The target is a response regulator receiver protein from Thermobaculum terrenum.

Target sequence: MVCSVAKGRILLVEDSLPTLLFLSDVLEDEGYEVKALSESSEVLKVVGEFMPDVIISDINMPAIDGVTLSSIVRRSFPDLPIILCSATRPKPRQQHILDKLQHCYFRIKPLCVQELLSLLEKLVE

Starting antibody Fv, numbered sequentially along each chain: VH: EVQLVESGGGLVQPGGSLRLSCAASGFTINSYRMHWVRQAPGKGLEWVASIRLRGLYTYYADSVKGRFTISADTSKNTAYLQMNSLRAEDTAVYYCARGNGRRSLLGFAPGYWGQGTLVTVSS VL: DIQMTQSPSSLSASVGDRVTITCRASQSTNDLLAWYQQKPGKAPKLLIYSASKLQSGVPSRFSGSRSGTDFTLTISSLQPEDFATYYCQQVYYGLWTFGQGTKVEIK

Predicted starting complex, target first:
């Protein structure tokens, strides 16, 4: 007998391994299916294979930052919600790009776990 | 009805090893987070390690990382702390605790505690 | 690493007094903060979790609150059984950090 169905499917992109572990633990414990990436290079492939309901990504990452990643993802996935996280407010150039993107949500680090979970419930209806 | 009983403490020389046990009753350890917290004589509380067995998530304080290993055996409903390369500063009463509830928001707070077991590391 | 600084380190108070204990985080943090009471020779007892939520079985004279990086435990009317050492504990990205403790003594 199947005891539960996952609340949703989360793709988590975070280059800090301790943070990646902690957020994966929290999200799985709350009933989400989580795919975790420690870098941004494989995100489009993984989105296609995993079919997440939401992407949670850090902004400041090597190679491809989260704002640029959001633009790339939006080309192929116009409605996929993306939560972007940063310790600081977006720089003016980043904010300009974010203002043009739909379904992108910004949160300042450190994340309040309760606020993150509440946002996810709304986005993953 | 929730009970946690620590055992395995004792006197050990520096560089030695001990394994602490935390026998749980009144709940299934696979459904909760388990924590080890220590308190040196006359000092404050210091977190040591945590585990969520379902999903196998483990966490260690920097002071013990690489030397201590937290684990559990669901068939015995028992959590363990394997302590290697012990040092004098590891001398403390070691408490086992269960997370306050099953979910992450409740389970991160150690809510139910055992009586503690004393570990003394000295020549 | 996040540090939690409790103040005061000790205080003397009389039965009936309002007592306030503060933990300050060294950096911005989340609401995963708990308060514990510990009496000599005993294990700690959880009072407050998630910064402000009262644990079952704990008297309503205990409350927790937050303002920015300051977390506060308040005992609205101190009782004889409340003389103990109090600890806060923060969880921050897989790190559990206790404050150094506050001893509450009889005046």
């Amino acid at each position: 007998m199947v005891c539960s169905v996952a609340k949703g499917r989360i793709l988590l992109v975070e280059d800090s391994l301790p943070t990646l572990l902690f957020l994966s633990d929290v999200l799985e414990d709350e009933g989400y299916e989580v795919k975790a990436l420690s870098e941004s290079s494989e995100v489009l492939k993984v989105v296609g294979e995993f079919m997440p309901d939401v992407i949670i990504s850090d902004i400041n990452m090597p190679a491809i930052d989260g704002v640029t990643l959001s633009s790339i993802v939006r080309r192929s996935f116009p409605d996929l919600p993306i939560i972007l996280c940063s310790a600081t407010r977006p720089k003016p150039r980043q904010q300009h790009i974010l203002d043009k993107l739909q379904h992108c949500y910004f949160r300042i680090k450190p994340l309040c776990v309760q606020e993150l979970l509440s946002l996810l419930e709304k986005l993953v209806e | 009805e929730v009970q946690l009983v620590e055992s395995g403490g004792g006197l050990v020389q520096p560089g030695g090893s001990l394994r602490l046990s935390c026998a749980a009753s009144g709940f299934t350890i696979n459904s909760y987070r388990m924590h080890w917290v220590r308190q040196a004589p006359g000092k404050g509380l210091e977190w040591v390690a945590s585990i969520r067995l379902r999903g196998l998530y483990t966490y260690y304080a920097d002071s013990v990382k690489g030397r201590f290993t937290i684990s559990a055996d669901t068939s015995k409903n028992t959590a363990y702390l394997q302590m290697n390369s012990l040092r004098a500063e590891d001398t403390a009463v070691y408490y086992c605790a269960r997370g306050n509830g099953r979910r992450s928001l409740l389970g991160f707070a150690p809510g139910y505690w055992g009586q503690g077991t004393l570990v003394t590391v000295s020549s | 690493d996040i540090q939690m600084t409790q103040s005061p380190s000790s205080l003397s108070a009389s039965v009936g007094d309002r007592v306030t204990i503060t933990c300050r985080a060294s950096q911005s943090t989340n609401d995963l903060l708990a308060w514990y009471q510990q009496k000599p020779g005993k294990a700690p007892k959880l009072l407050i979790y998630s910064a402000s939520k009262l644990q079952s079985g704990v008297p309503s004279r205990f409350s927790g609150s937050r303002s920015g990086t300051d977390f506060t435990l308040t005992i609205s009317s101190l009782q004889p059984e409340d003389f103990a050492t109090y600890y806060c504990q923060q969880v921050y990205y897989g790190l559990w950090t206790f404050g150094q403790g506050t001893k509450v003594e009889i005046k």

All structures and outcomes here are computed rather than measured, with each edit's effect inferred from how a structure prediction model rates the interface.

## Round 1: Arg33 and Phe108

What happens on changing heavy-chain arginine 33 to threonine and heavy-chain phenylalanine 108 to serine?

Result: Computed binding drops sharply, and the model can no longer place the antibody with confidence. Arg33 in CDR-H1 had formed salt bridges with the target's Asp25 and Asp29, while Phe108 in CDR-H3 lay against target Phe22. Small polar side chains offer neither the charge nor the aromatic surface, so either loss could be responsible.

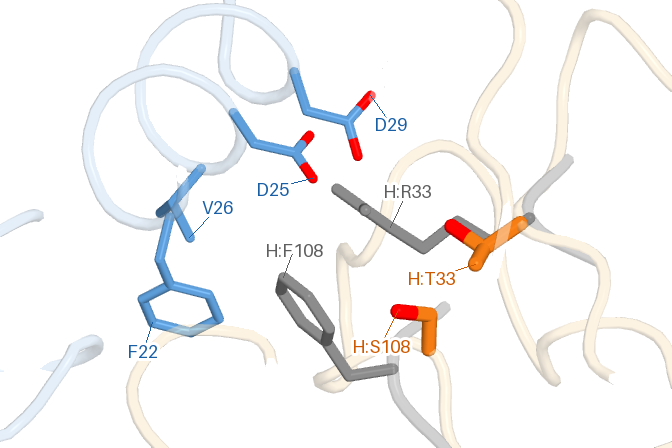
Heavy-chain Thr33 and Ser108 are overlaid on the earlier pose near Phe22, Asp25, Val26 and Asp29, with old side chains gray, new ones orange and target residues blue. Throughout, dashed lines are the polar contacts of just the one model drawn; the discussion ignores those that don't recur across predictions.

## Round 2: Thr58 and Leu33

How does the design respond to heavy-chain threonine 58 to isoleucine plus light-chain leucine 33 to phenylalanine?

Result: The modelled interaction gets stronger, and this becomes the current lead. Position 58 only grazes target Leu21, and position 33 has no stable target contact before or after. Nearby, however, light-chain Asp31 gains hydrogen bonds to the backbone of target Val113 and Gln114, and light-chain Leu32 settles against Phe22. Light-chain Tyr93 loses its bond to the target's Leu111 backbone. The benefit may be indirect, through a repositioned CDR-L1.

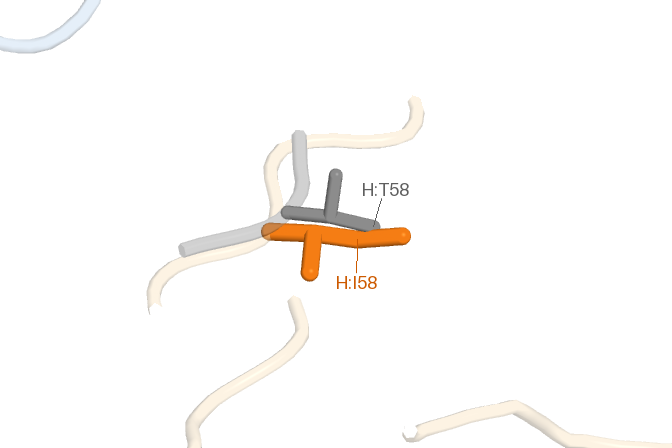
Heavy-chain threonine 58 to isoleucine is shown, with no target residue near enough to draw.

## Round 3: Asp31

What does reversing a charge, light-chain aspartate 31 to arginine, do?

Result: Predicted binding is about level, so the current lead stays. Arg31 still touches target Cys112 but trades the backbone bonds to Val113 and Gln114 for a salt bridge with Glu115. Light-chain Asn30 and Tyr93 also bond to the target's Leu111 backbone. Gains and losses appear to cancel.

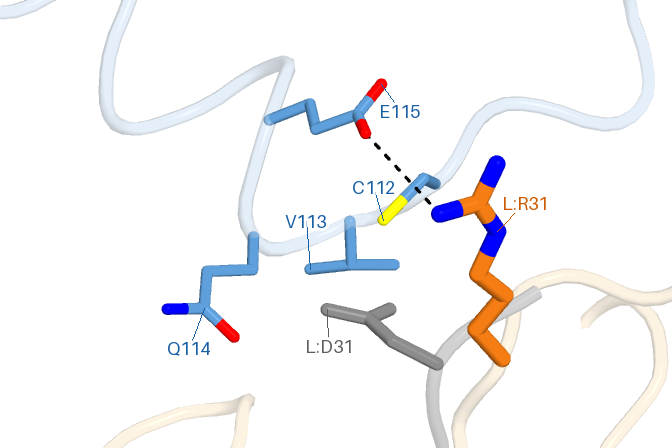
Light-chain aspartate 31 to arginine is shown beside target Cys112, Val113, Gln114 and Glu115.

## Round 4: Arg103 and Gly94

What follows from heavy-chain arginine 103 to threonine with light-chain glycine 94 to leucine?

Result: This variant is expected to be a much weaker binder. Thr103 gives up a salt bridge with target Glu30, though it also removes a positive charge near Lys7. Leu94 adds contact with target Pro18 and Phe22, while light-chain Asp31 loses its bond to Gln114. More contact need not mean a better fit: leucine may strain CDR-L3 where glycine allowed flexibility, but the two edits cannot be separated.

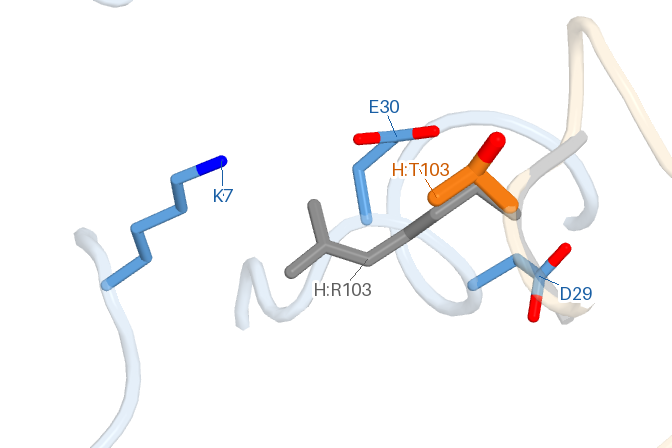
Heavy-chain arginine 103 to threonine is shown with target Lys7, Asp29 and Glu30.

## Round 5: Tyr59 and Tyr93

How do heavy-chain tyrosine 59 to leucine and light-chain tyrosine 93 to leucine fare together?

Result: The pair is far inferior by the score. Tyr59 in CDR-H2 had touched target Leu21 and hydrogen-bonded to Asp25; leucine, shorter and without a hydroxyl, holds neither. Heavy-chain Arg52 also loses bonds to Asp25 and Asp29, although heavy-chain Arg54 picks up Asp29. Leu93 keeps target Thr19 and Phe22 and adds Pro18, making the disturbance around Asp25 the likelier cause.

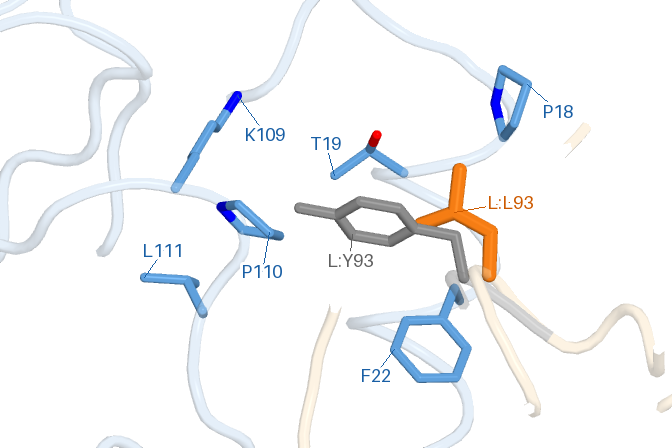
Light-chain tyrosine 93 to leucine is shown among target Pro18, Thr19, Phe22, Lys109, Pro110 and Leu111.

## Round 6: Tyr57 and Tyr92

What about heavy-chain tyrosine 57 to tryptophan alongside light-chain tyrosine 92 to arginine?

Result: The design is predicted to bind worse. Trp57 preserves most of tyrosine's contacts along the target helix, including Leu21, Ser24, Asp25 and the hydrogen bond to Glu28. Arg92 loses contact with target Pro110, and light-chain Asp31 and Leu32 each lose a contact nearby. Aromatic rings stack well on proline, so removing the ring at 92 is a plausible cost.

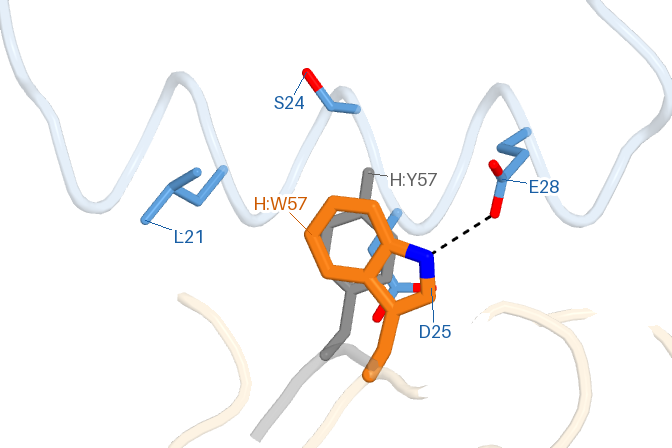
Heavy-chain tyrosine 57 to tryptophan is shown against target Leu21, Ser24, Asp25 and Glu28.

## Round 7: Tyr57 and Leu105

Where do heavy-chain tyrosine 57 to alanine and heavy-chain leucine 105 to lysine take the design?

Result: The modelled interaction gets much weaker. Ala57 reaches only target Asp25, and heavy-chain Arg52 loses its salt bridge with Asp29. In CDR-H3, Leu105 had rested on target Val113 and Gln114, whereas lysine merely brushes Gln114. A charged side chain probably suits that partly nonpolar patch poorly, though both edits remove contact.

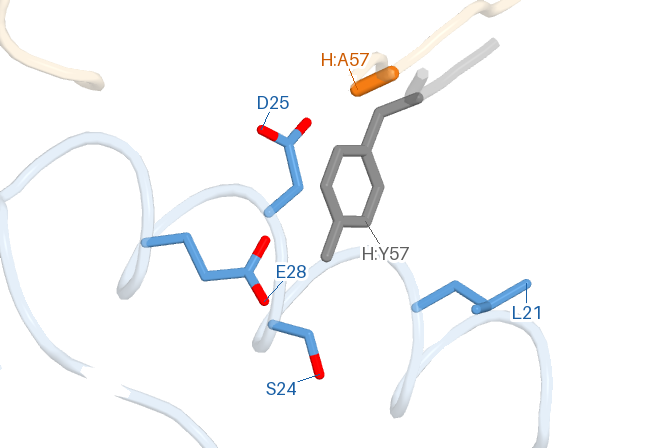
Heavy-chain tyrosine 57 to alanine is shown with target Leu21, Ser24, Asp25 and Glu28.

## Round 8: Arg33 and Arg103

What comes of heavy-chain arginine 33 to histidine with heavy-chain arginine 103 to threonine?

Result: Computed binding goes down. His33 hydrogen-bonds to target Asp25 but, being shorter and mostly neutral, replaces neither salt bridge. Thr103 again loses the pairing with Glu30, and heavy-chain Arg52 loses Asp29. The antibody seems to need positive charge against this acidic helix, although this pair cannot show which arginine matters more.

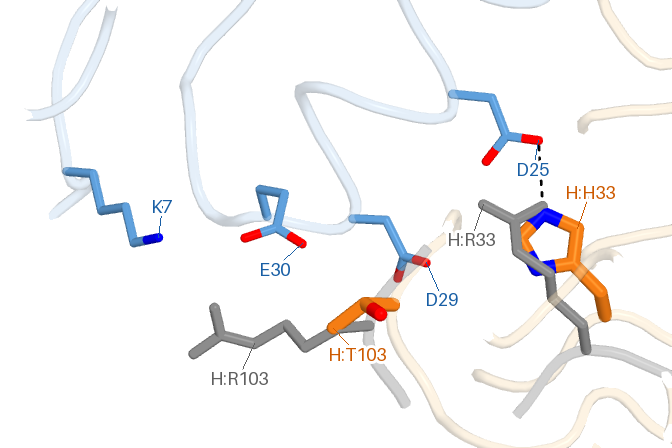
Heavy-chain arginine 33 to histidine and arginine 103 to threonine are shown near target Lys7, Asp25, Asp29 and Glu30.

## Round 9: Tyr93

What is the effect of light-chain tyrosine 93 to asparagine alone?

Result: This design is expected to be a stronger binder and takes over as the current lead. Tyrosine had leaned on target Thr19 and Phe22. Asparagine lets go of Phe22, touches Pro18 and Thr19, and hydrogen-bonds to Thr19. A compact amide apparently suits this spot, supplying a polar partner for the threonine that neither tyrosine nor leucine provided.

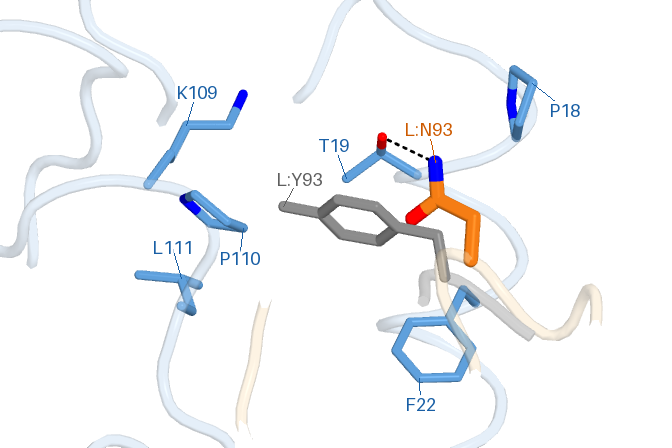
Light-chain tyrosine 93 to asparagine is shown among target Pro18, Thr19, Phe22, Lys109, Pro110 and Leu111.

## Round 10: Arg33 and Gly94

How does heavy-chain arginine 33 to glycine combine with light-chain glycine 94 to proline?

Result: The variant is far inferior by the score, with no reliable binding pose. Glycine cannot make Arg33's salt bridges to target Asp25 and Asp29. Proline restricts the backbone where Gly94 had only skimmed target Phe22. Both positions have figured in earlier declines, and either could explain this one.

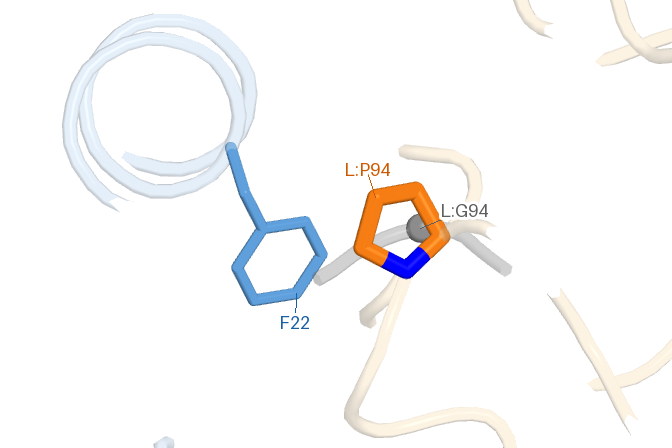
Light-chain glycine 94 to proline is overlaid on the earlier pose beside target Phe22.

## Round 11: Tyr57 and Thr29

What happens with heavy-chain tyrosine 57 to proline and light-chain threonine 29 to leucine?

Result: Predicted binding weakens. Pro57 keeps target Leu21 and Asp25 but loses Ser24 and Glu28. Leu29, like threonine, scarcely reaches target Pro110, and light-chain Tyr92 slips off that proline. Proline's rigid backbone might distort CDR-H2, or the light-chain shift might be to blame.

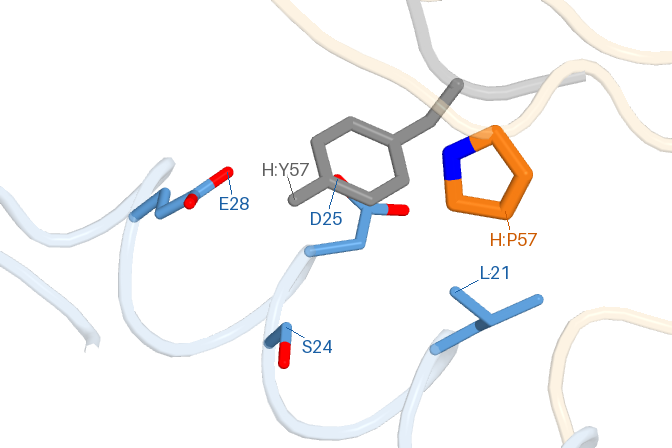
Heavy-chain tyrosine 57 to proline is shown with target Leu21, Ser24, Asp25 and Glu28.

## Round 12: Ser28 and Thr29

How do light-chain serine 28 to glycine and light-chain threonine 29 to tyrosine play out?

Result: Computed binding is essentially unchanged, and the current lead holds. Tyr29 reaches target Phe22, Leu111 and Val113, while light-chain Asn30 gains bonds to the target loop's backbone. Gly28 and light-chain Tyr92, however, no longer rest on Pro110. CDR-L1 seems to exchange one grip for a comparable one.

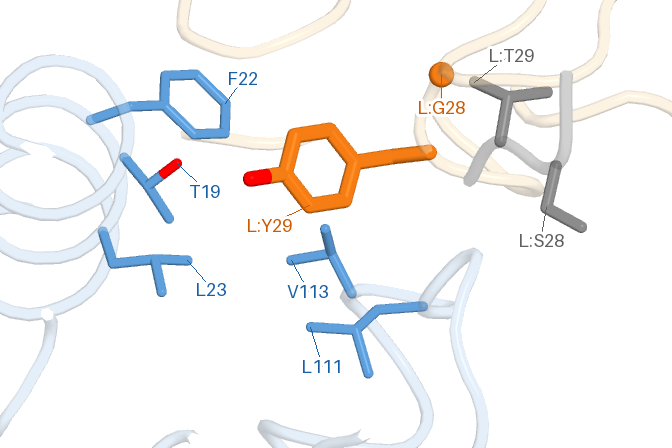
Light-chain Gly28 and Tyr29 are shown near target Thr19, Phe22, Leu23, Leu111 and Val113, with the old binder overlaid on the new pose.

## Round 13: Arg103 and Tyr92

What do heavy-chain arginine 103 to glycine and light-chain tyrosine 92 to phenylalanine do together?

Result: The design is predicted to bind better, and both edits enter the current lead. Arg103 had been hydrogen-bonding to the backbone of target Asp29 and Glu30, which glycine only grazes. Phe92 keeps the ring on target Pro110, so the hydroxyl looks dispensable. The contacts do not explain the gain, but Arg103 is evidently not essential.

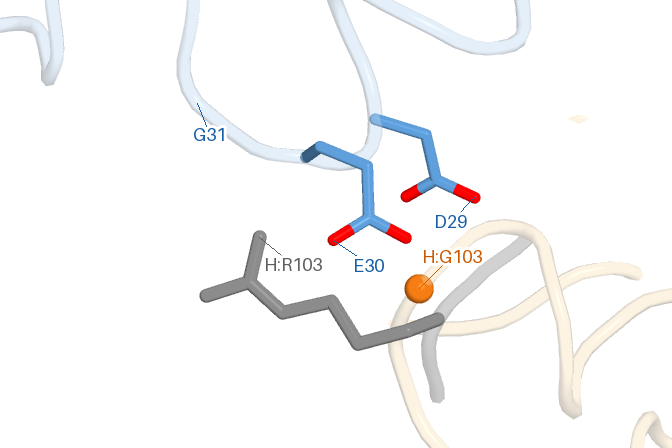
Heavy-chain arginine 103 to glycine is shown near target Asp29, Glu30 and Gly31.

## Round 14: Ile58

What happens on reverting heavy-chain isoleucine 58 to threonine?

Result: The modelled interaction stays about the same, and the current lead keeps isoleucine. Neither residue holds a steady target contact. This suggests that light-chain Phe33 drove the gain in round 2, although the surrounding design has since changed.

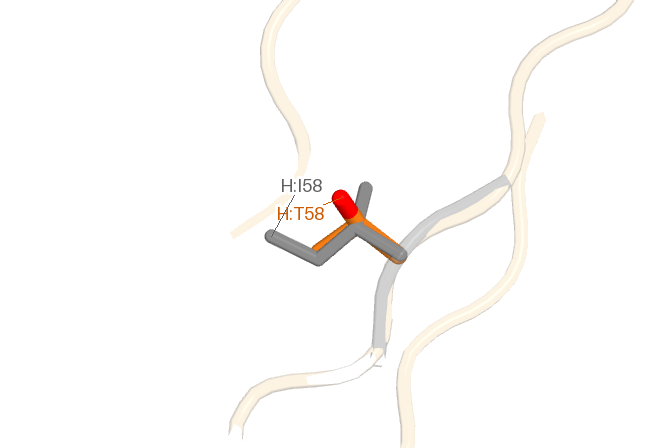
Heavy-chain isoleucine 58 to threonine is shown, with no target residue within drawing distance.

## Round 15: Tyr57

How does heavy-chain tyrosine 57 to isoleucine fare by itself?

Result: The two designs are roughly tied by the score, so tyrosine stays. Ile57 touches only target Asp25, giving up Leu21, Ser24 and Glu28, and heavy-chain Arg52 and Ser104 each lose a hydrogen bond. The contacts leave this tolerance unexplained. It cautions against blaming position 57 for earlier declines, each of which involved a second edit.

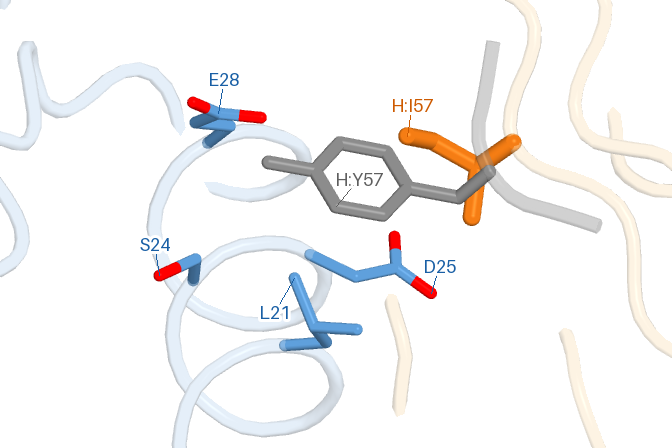
Heavy-chain tyrosine 57 to isoleucine is shown with target Leu21, Ser24, Asp25 and Glu28.

## Round 16: Tyr59 and Asp31

What follows from heavy-chain tyrosine 59 to isoleucine with light-chain aspartate 31 to tryptophan?

Result: The variant is expected to be a weaker binder. Ile59 loses the hydrogen bond to target Asp25, as leucine did. Trp31 keeps Cys112 but drops the backbone bonds to Val113 and Gln114, without the salt bridge arginine offered. New contacts from light-chain Asn30 apparently do not compensate.

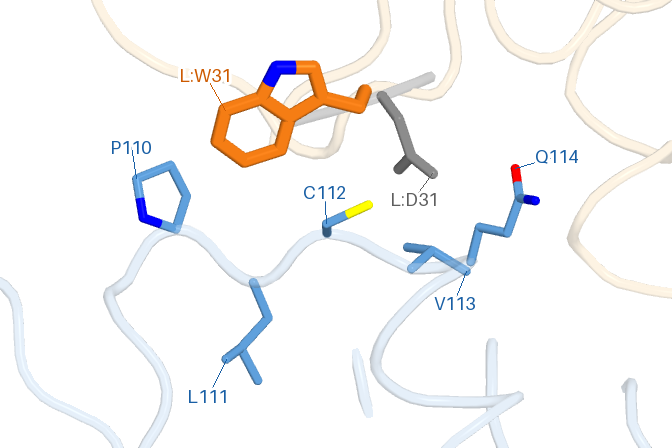
Light-chain aspartate 31 to tryptophan is shown beside target Pro110, Leu111, Cys112, Val113 and Gln114.

## What the target wants

The best design comes from round 13 and carries heavy-chain Ile58 and Gly103 with light-chain Phe33, Phe92 and Asn93. It is predicted to bind far better than the start, with a confidently modelled interface.

Final sequence: VH: EVQLVESGGGLVQPGGSLRLSCAASGFTINSYRMHWVRQAPGKGLEWVASIRLRGLYIYYADSVKGRFTISADTSKNTAYLQMNSLRAEDTAVYYCARGNGRGSLLGFAPGYWGQGTLVTVSS VL: DIQMTQSPSSLSASVGDRVTITCRASQSTNDLFAWYQQKPGKAPKLLIYSASKLQSGVPSRFSGSRSGTDFTLTISSLQPEDFATYYCQQVFNGLWTFGQGTKVEIK

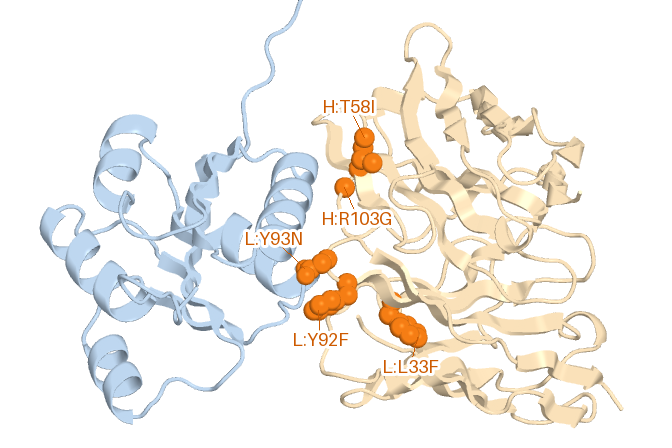
The final complex shows the target in pale blue, the binder in pale orange and side chains that differ from the start as orange spheres.

The predictions favor positive charge and hydrogen-bond donors against the target's acidic helix: heavy-chain Arg33 on Asp25 and Asp29, Arg52 on Asp25 and Glu28, and Tyr59 on Asp25. They also favor nonpolar cover, with heavy-chain Phe108 and light-chain Leu32 on Phe22, heavy-chain Leu105 on Val113, and an aromatic ring at light-chain 92 on Pro110.

Small polar side chains suit the remaining sites, with light-chain Asn93 bonding to target Thr19 and Asp31 to the backbone of Val113 and Gln114, though arginine at 31 does about as well. Light-chain Phe33 seems to help indirectly, while heavy-chain 57, 58 and 103 allow some latitude.

The predictions argue against replacing heavy-chain Arg33 or Tyr59, putting charge at heavy-chain 105 or light-chain 92, and enlarging light-chain Gly94. Each of these warnings rests on paired edits, so it is less certain than the case for Asn93, which was tested alone.